Fitting a nanobody to a phage antirepressor KilAC domain

How do you cover an oily patch of protein without stranding the charges around it? That is the problem at this largely helical site on a phage antirepressor KilAC domain-containing protein from Corynebacterium. Phenylalanines and leucines, which favor burial, sit beside acids, amides and lysines, which need water or a polar partner.

The target sequence: MSYYDVVLASPSLITTTEIAKDYGLSAKKLNQILRGEQVQFHQPGRWFLYAKFTEKGYTQFKTYEYDEGKTCTHMYWTQKGRLFIYDLLKNIRGLLPVVERVGEDTR

The starting nanobody: EVQLVESGGGLVQPGRSLTLSCAASGFTFSDNIAGWYRQAPGKQRELVAAIFLRSTQPADSVKGRFTISRDNAKNSIYLQMNSLRPEDTALYYCAAKADFSTGFYWGQGTQVTVSS

Predicted structure:
Amino acid sequence: MSYYDVVLASPSLITTTEIAKDYGLSAKKLNQILRGEQVQFHQPGRWFLYAKFTEKGYTQFKTYEYDEGKTCTHMYWTQKGRLFIYDLLKNIRGLLPVVERVGEDTR
Amino acid sequence: EVQLVESGGGLVQPGRSLTLSCAASGFTFSDNIAGWYRQAPGKQRELVAAIFLRSTQPADSVKGRFTISRDNAKNSIYLQMNSLRPEDTALYYCAAKADFSTGFYWGQGTQVTVSS
Repeated sequence: MSYYDVVLASPSLITTTEIAKDYGLSAKKLNQILRGEQVQFHQPGRWFLYAKFTEKGYTQFKTYEYDEGKTCTHMYWTQKGRLFIYDLLKNIRGLLPVVERVGEDTR
Repeated sequence: EVQLVESGGGLVQPGRSLTLSCAASGFTFSDNIAGWYRQAPGKQRELVAAIFLRSTQPADSVKGRFTISRDNAKNSIYLQMNSLRPEDTALYYCAAKADFSTGFYWGQGTQVTVSS
């Protein structure tokens, strides 16, 4: 089973935590990797993609009211964004999702 | 229409160097994942080196000998191959992931032959 098969069966939007679990990572670790690869940056309270990535269809933001008159905004990933993260981690960091770690490379 | 065109291959003696080039049209390397792959006869295509923004990742088998780089002004990537060995003999492909595709685009390949 490939990671592409897992992604194609998944919901349209997914959290950073959910993507990170595919690799056995915390959301914190995945966010730091994406920051280190210059994909995203942190402002107090949330993550943003750099401008060159915002029009690629990788993320959507959702704003929730958590208290009367108070809102928060969270960044969610599309399945296209999830596949971008897969290609980045595989090719630039040598990290594969758990589902693709068949027999781990012992050669 | 995306095209990747490799150049710079040839016949060289062991221990020598070559630089491969790949120019892109209809596609921009600057903010996309790109790399070099190679395929020797009878073997599977394997990653040689990848680049994304300022990050590079050479394969273990070529680490310390090969260096990937990108020139955004020329919309090109390069593979500097030093200390070439006979086992580096292969058809070398340029590859990149474009924003409007789920797969990689591939060039036609350029042959590198390392022999006495």

All structures and binding effects here are computed rather than measured, and may be mistaken. Numbering runs sequentially along each chain, and residues belong to the nanobody unless marked as the target's.

At the start, Phe52 in the CDR2 loop nestles among the target's Glu37, Val39, Phe53, Phe84, Leu88 and Ile92. Ser55 hydrogen-bonds to target Glu37, framework Tyr37 does so to target Asn91, and Lys97 in CDR3 forms a salt bridge with target Asp87. Each trial modifies the current lead, initially this design, and is compared with it.

Trial 1: What do Ala50Ser and Arg54Lys do in CDR2?

Prediction: The variant ranks lower. Ala50 had rested against target Asn91 and Arg54 against target Gln38. The variant cannot be placed reliably, so there are no new contacts to explain the drop.

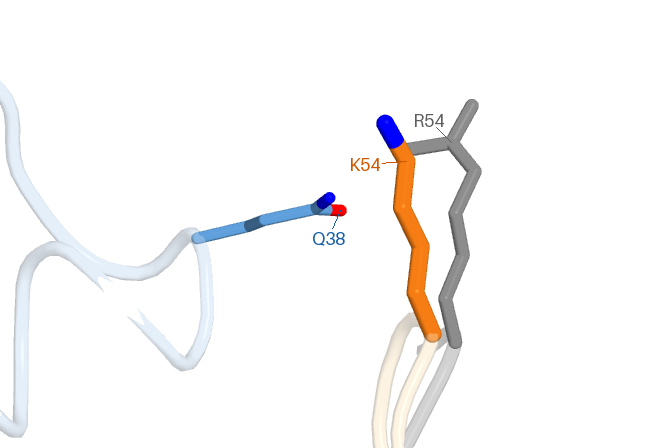
Arg54Lys overlaid on the earlier pose near target Gln38, with the old side chain gray, the new one orange and the target blue. Here and below, any dashes link polar atoms that lie close in one sampled model; the description keeps to bonds found in a majority of the models.

Trial 2: What if Arg54Lys is paired with Phe100Tyr?

Prediction: It comes out ahead and becomes the current lead. Lys54 only grazes target Gln38, but Tyr100 in CDR3 lies against target Lys80 and Leu83, where phenylalanine had no lasting contact. A ring with a polar tip plausibly suits this partly charged, partly oily surface, though neither change is tested alone.

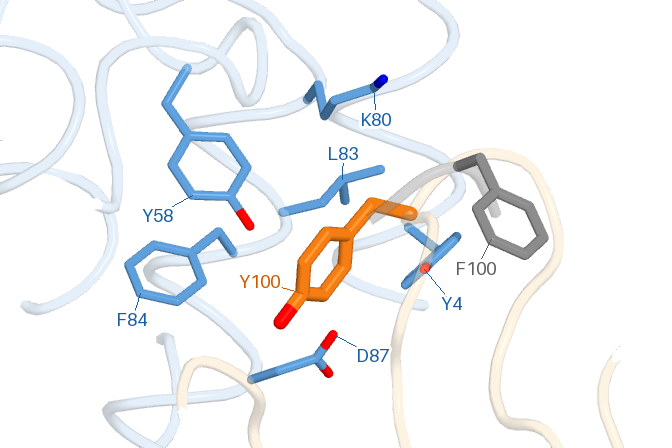
Phe100Tyr in the new pose, with target residues including Lys80 and Leu83.

Trial 3: How do Asn32Glu and Asp99Leu fare?

Prediction: Modelled affinity falls. Asp99 in CDR3 had a salt bridge with target Lys80, while leucine merely brushes target Gly57. In CDR1, position 32 trades a faint contact with target Lys56 for its own bridge to that same Lys80. The nanobody sits differently, suggesting that relocating the charge disturbs the wider fit.

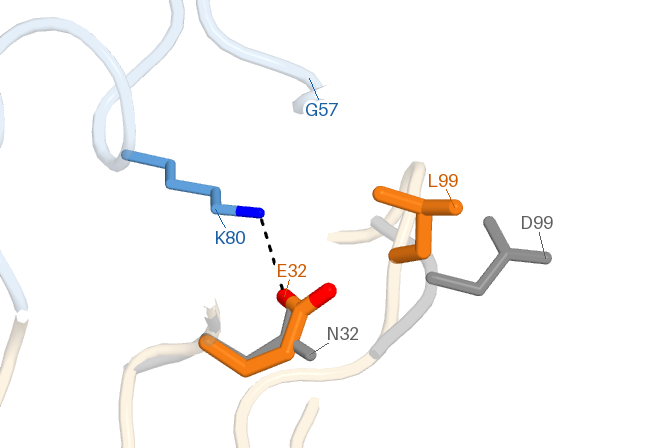
Asp99Leu and Asn32Glu in the new pose, with target Gly57 and Lys80.

Trial 4: What happens with Ile51Phe and Phe52Tyr?

Prediction: The design ranks far worse. No dependable pose emerges. Ile51 had only skimmed target Ile92, whereas Phe52 occupied the hydrophobic patch. Burying a hydroxyl there could be costly, as could extra bulk next door.

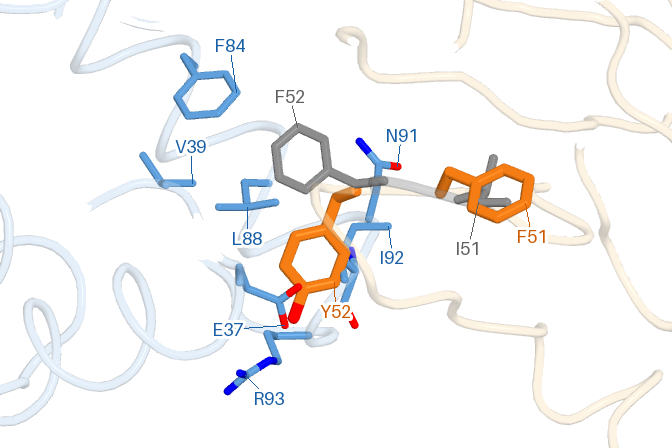
Phe52Tyr and Ile51Phe overlaid on the earlier pose, near target Val39, Phe84, Leu88 and Ile92.

Trial 5: What about Ile51Phe, Gln57Val, Lys97Arg and Tyr100His?

Prediction: Computed affinity falls sharply. In the current lead, Gln57 meets target Ile92, Lys97 bonds with target Tyr4 and Asp87, and Tyr100 covers target Lys80 and Leu83. The variant's placement is uncertain, so which contacts suffer is unknown.

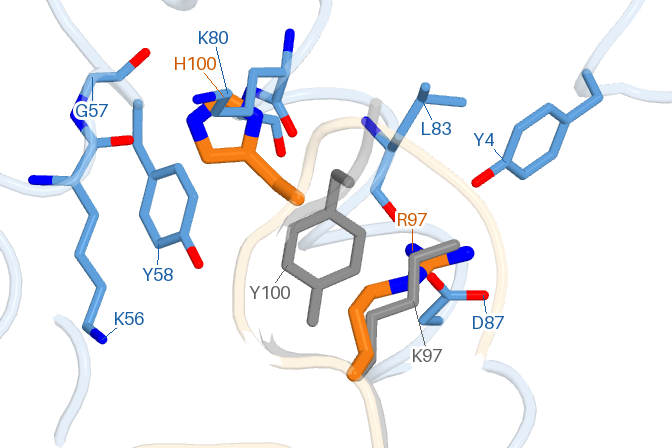
Tyr100His and Lys97Arg overlaid on the earlier pose, near target Tyr4, Lys80, Leu83 and Asp87.

Trial 6: Where do Lys54Ala and Pro58Tyr leave the design?

Prediction: It comes out far behind. The pose shifts, position 54 swaps its light touch on target Gln38 for a backbone hydrogen bond with target Asp87, and Tyr100 leaves target Lys80. Position 58 has no steady contact either way, so proline may matter by shaping CDR2.

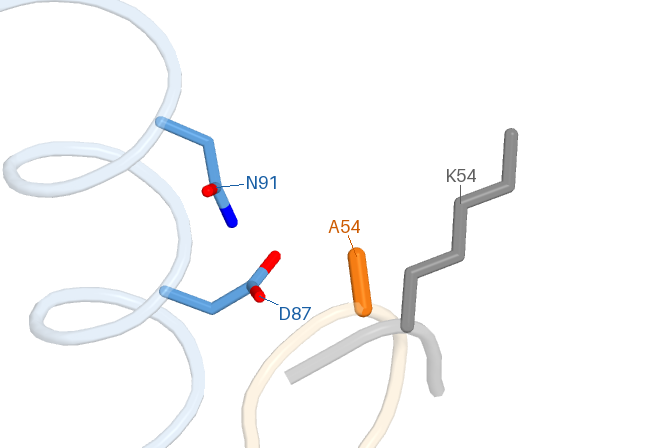
Lys54Ala in the new pose, with target Asp87 and Asn91.

Trial 7: What follows from Ile51Phe, Lys97Thr and Tyr100Leu?

Prediction: The set is expected to reduce affinity greatly. Threonine cannot replace the salt bridge from Lys97 to target Asp87, leucine removes the ring beside target Lys80 and Leu83, and position 51 grows bulkier. Without a trustworthy pose, each remains a possible cause.

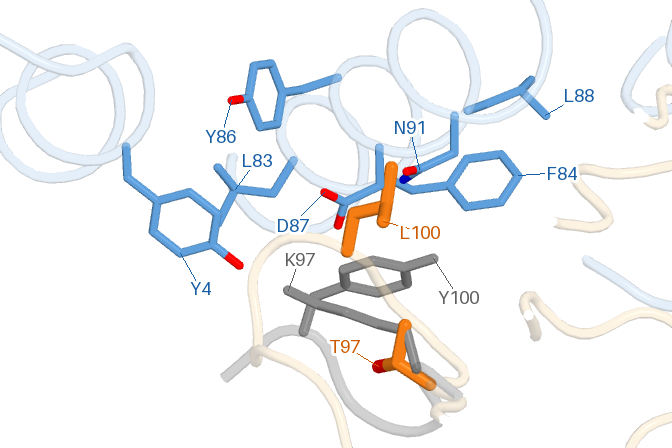
Tyr100Leu and Lys97Thr overlaid on the earlier pose, near target Tyr4, Leu83 and Asp87.

Trial 8: How do Ser30Asp, Gln57Asn and Ser101Leu compare?

Prediction: Modelled affinity rises, and all three join the current lead. The shorter Asn57 keeps contact with target Ile92 and adds a hydrogen bond to the backbone of target Asn91. Leu101 settles against target Gln79, Lys80 and Leu83, where serine had no stable partner, while position 30 stays unengaged. Tyr100 loses target Lys80, but Asp99 gains a backbone hydrogen bond to it and Thr102 reaches target Tyr4. A better-placed amide and more buried surface may both help.

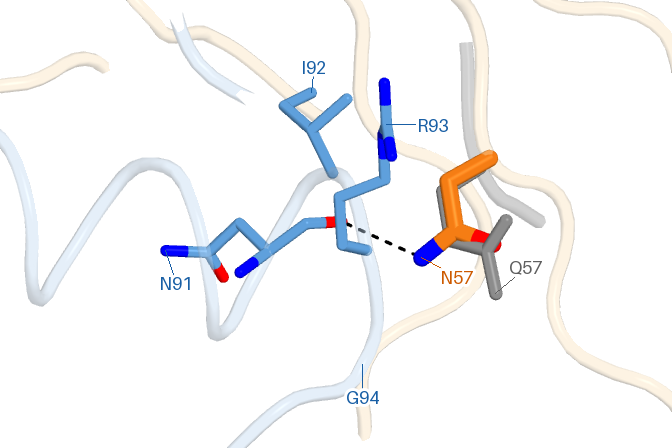
Gln57Asn beside target Asn91, Ile92, Arg93 and Gly94.

Trial 9: What is the effect of Asp31Gly and Leu101Asp?

Prediction: The ranking is about level, so the current lead stays. Gly31 in CDR1 gives up a salt bridge with target Lys56, and Asp101 retains only a glancing contact with target Lys80. Tyr100 meanwhile gains target Tyr58 and Phe84, which may offset the losses.

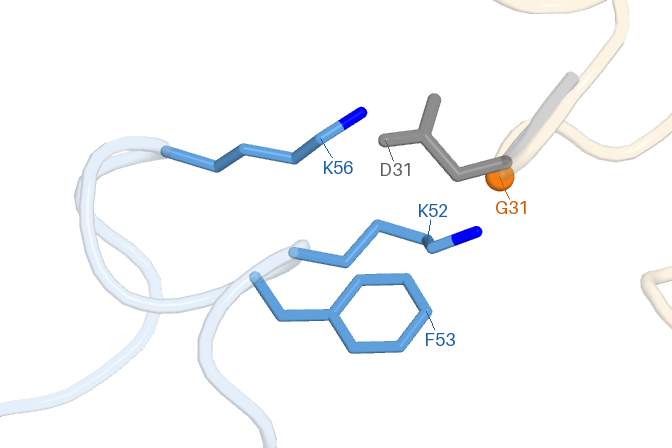
Asp31Gly beside target Lys52, Phe53 and Lys56.

Trial 10: What comes of Asp31Met, Asn32Gly and Phe52Lys?

Prediction: The variant ranks far lower. It has no reliable placement. Asn32 had no steady contact to lose, but methionine cannot keep the bridge from Asp31 to target Lys56. Lysine at 52 would also bring a charge into the oily patch, probably a heavy penalty.

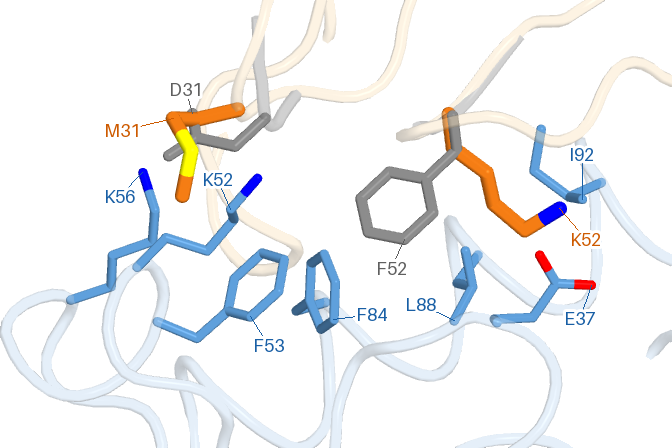
Phe52Lys and Asp31Met overlaid on the earlier pose, near target Phe53, Lys56, Phe84 and Leu88.

Trial 11: And Asp31Pro, Ile51Thr, Lys54Tyr and Leu101Pro?

Prediction: Expected affinity is roughly unchanged, and none is kept. Pro31 trades the salt bridge for contact with target Lys52 and Phe53, Tyr54 leans on target Gln38, and Thr51 still just skims target Ile92. Pro101 meets target Leu8 instead of the helix around target Lys80. These positions seem to accept quite different chemistry.

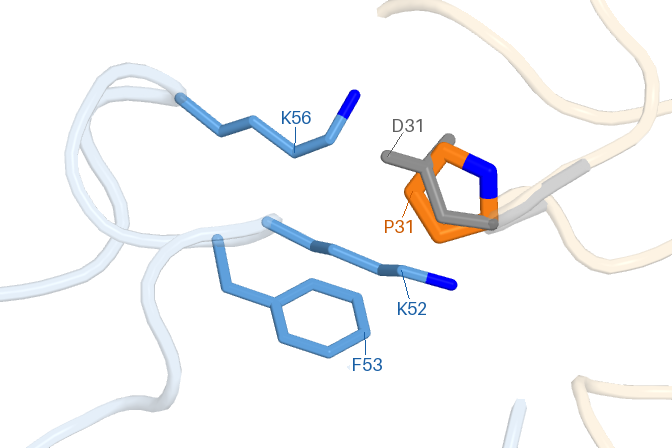
Asp31Pro beside target Lys52, Phe53 and Lys56.

Trial 12: How does the design respond to Asn57His and Leu101Tyr?

Prediction: It ranks much worse. His57 stays against target Ile92 but loses the hydrogen bond to target Asn91. Tyr101 holds target Lys80 while letting go of target Gln79 and Leu83, and neighboring CDR3 contacts disappear. The rings may be too bulky to reproduce the earlier fit.

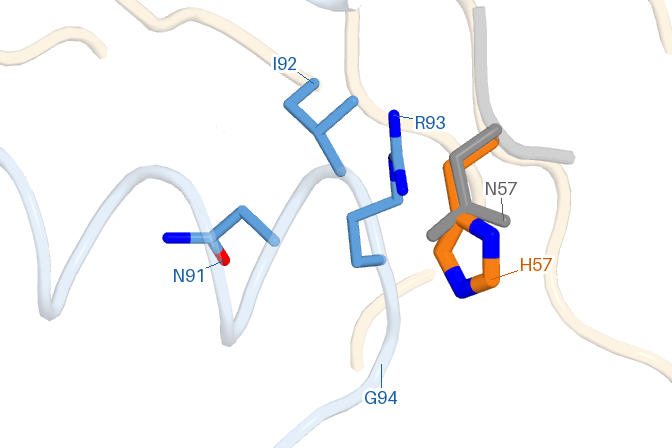
Asn57His beside target Asn91 and Ile92.

Trial 13: What do Ser55Tyr, Asp99Met, Thr102Met and Phe104His bring?

Prediction: Computed affinity falls steeply. The original residues contacted the target's Glu37, Lys80, Tyr4 and Asp87, respectively. Tyrosine may not fit where little Ser55 made its hydrogen bond, but the pose is too uncertain to tell.

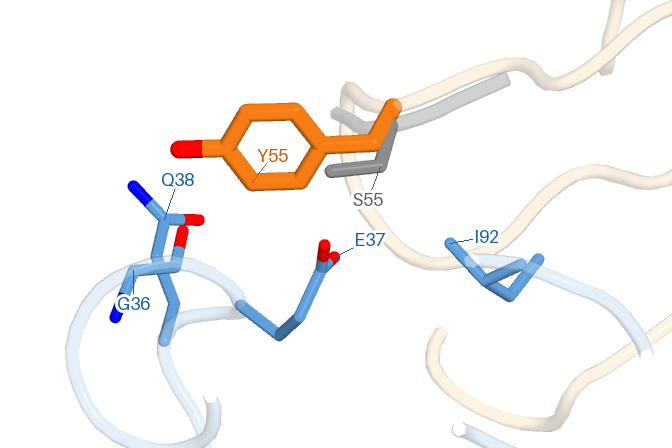
Ser55Tyr overlaid on the earlier pose, near target Glu37 and Gln38.

Trial 14: What if Phe52Tyr comes with Ile51Val?

Prediction: The pair comes out far behind. Tyr52 has the same target neighbors as phenylalanine, and Val51 still brushes target Ile92. However, Leu53 loses target Gln38 and Phe53, and Asp99 loses its bond to target Lys80. The hydroxyl may nudge CDR2 out of place, though valine could contribute.

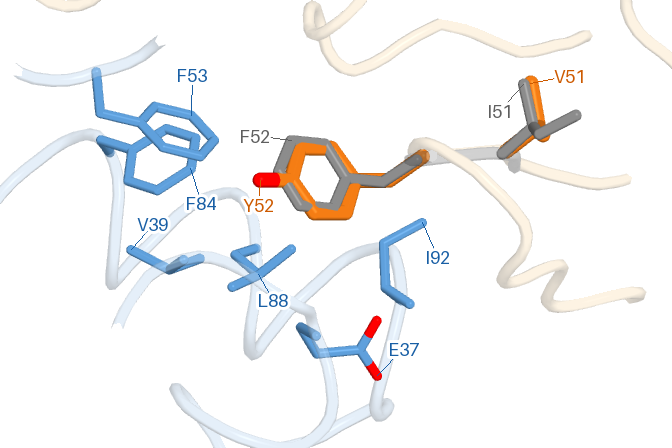
Phe52Tyr and Ile51Val with target Glu37, Val39, Phe53, Phe84, Leu88 and Ile92.

Trial 15: How about Ala50Asn, Phe52Met, Lys54Ser and Asn57Val?

Prediction: They are expected to reduce affinity substantially. In a shifted pose, Asn50 hydrogen-bonds to target Asn91, but Val57 loses its bond there and Ser54 leaves target Gln38. Met52 no longer reaches target Glu37, Val39 or Phe53, suggesting that a flexible chain fills this patch less well than a flat ring.

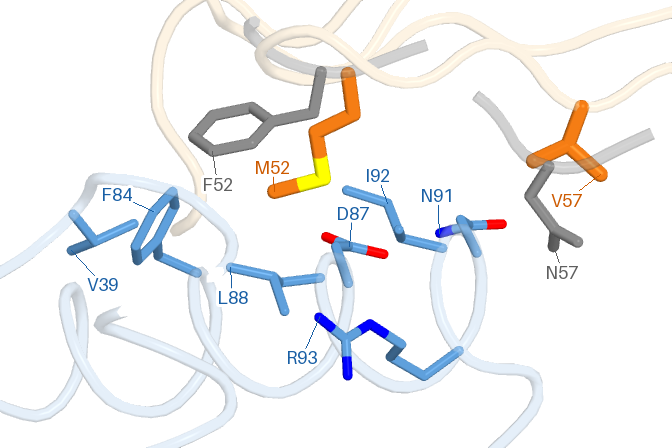
Phe52Met and Asn57Val near target Phe84, Leu88, Asn91 and Ile92.

Trial 16: What happens with Asp31Gly, Ala98Val, Thr102Lys and Gly103Pro?

Prediction: The variant ranks higher and becomes the current lead. Direct contacts do not explain this: Gly31 loses the bridge to target Lys56, positions 102 and 103 leave target Tyr4, and position 98 stays unengaged. Elsewhere, Tyr100 gains target Tyr58 and Leu83, and Lys54 closes on target Gln38. Valine and proline may steady CDR3 in a useful shape.

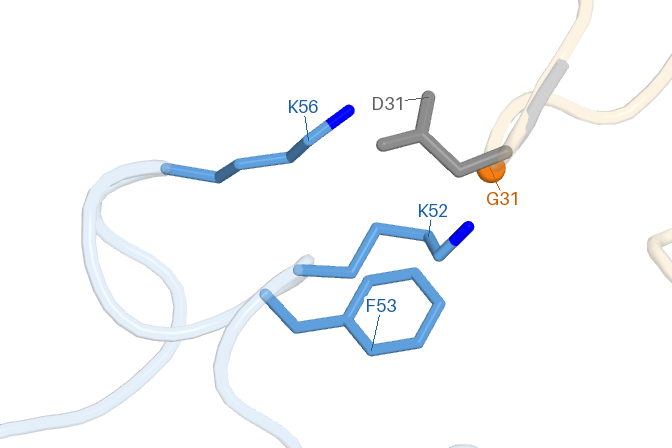
Asp31Gly with target Lys52, Phe53 and Lys56.

That design is the best overall, combining the changes from trials 2, 8 and 16. It ranks far above the start, and its interface is predicted with confidence.

Its sequence: EVQLVESGGGLVQPGRSLTLSCAASGFTFDGNIAGWYRQAPGKQRELVAAIFLKSTNPADSVKGRFTISRDNAKNSIYLQMNSLRPEDTALYYCAAKVDYLKPFYWGQGTQVTVSS

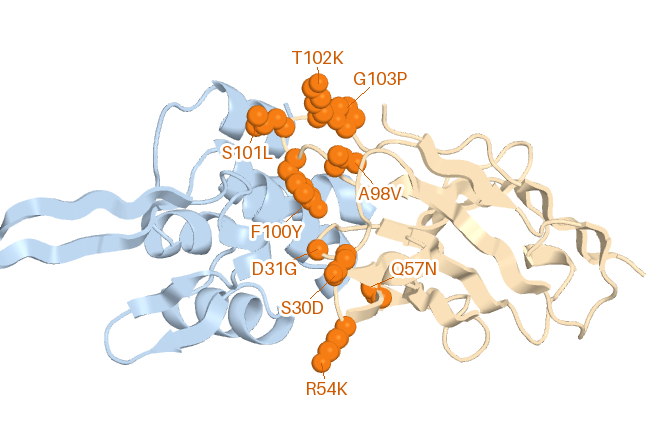
The final complex, with the target pale blue, the nanobody pale orange and side chains that differ from the start as orange spheres.

So what does this target want? The predictions favor phenylalanine at 52 in the hydrophobic patch, flanked by nonpolar Ile33 and Leu53. Around it they favor well-placed polar partners: Ser55 for target Glu37, Tyr37 and the short amide of Asn57 for target Asn91, and positive Lys97 for target Asp87. In the best design, Tyr100 spreads its ring over the target's Tyr58, Leu83, Phe84 and Asp87, Leu101 meets target Lys80, and acidic Asp30 pairs with target Lys52.

Positions 31, 54 and 101 appear to allow some variety. Because changes came in groups, the warnings are inferences, but the predictions argue against replacing Phe52, even with tyrosine, against giving up Lys97 or Pro58, and against bulky rings at 51, 55 or 57.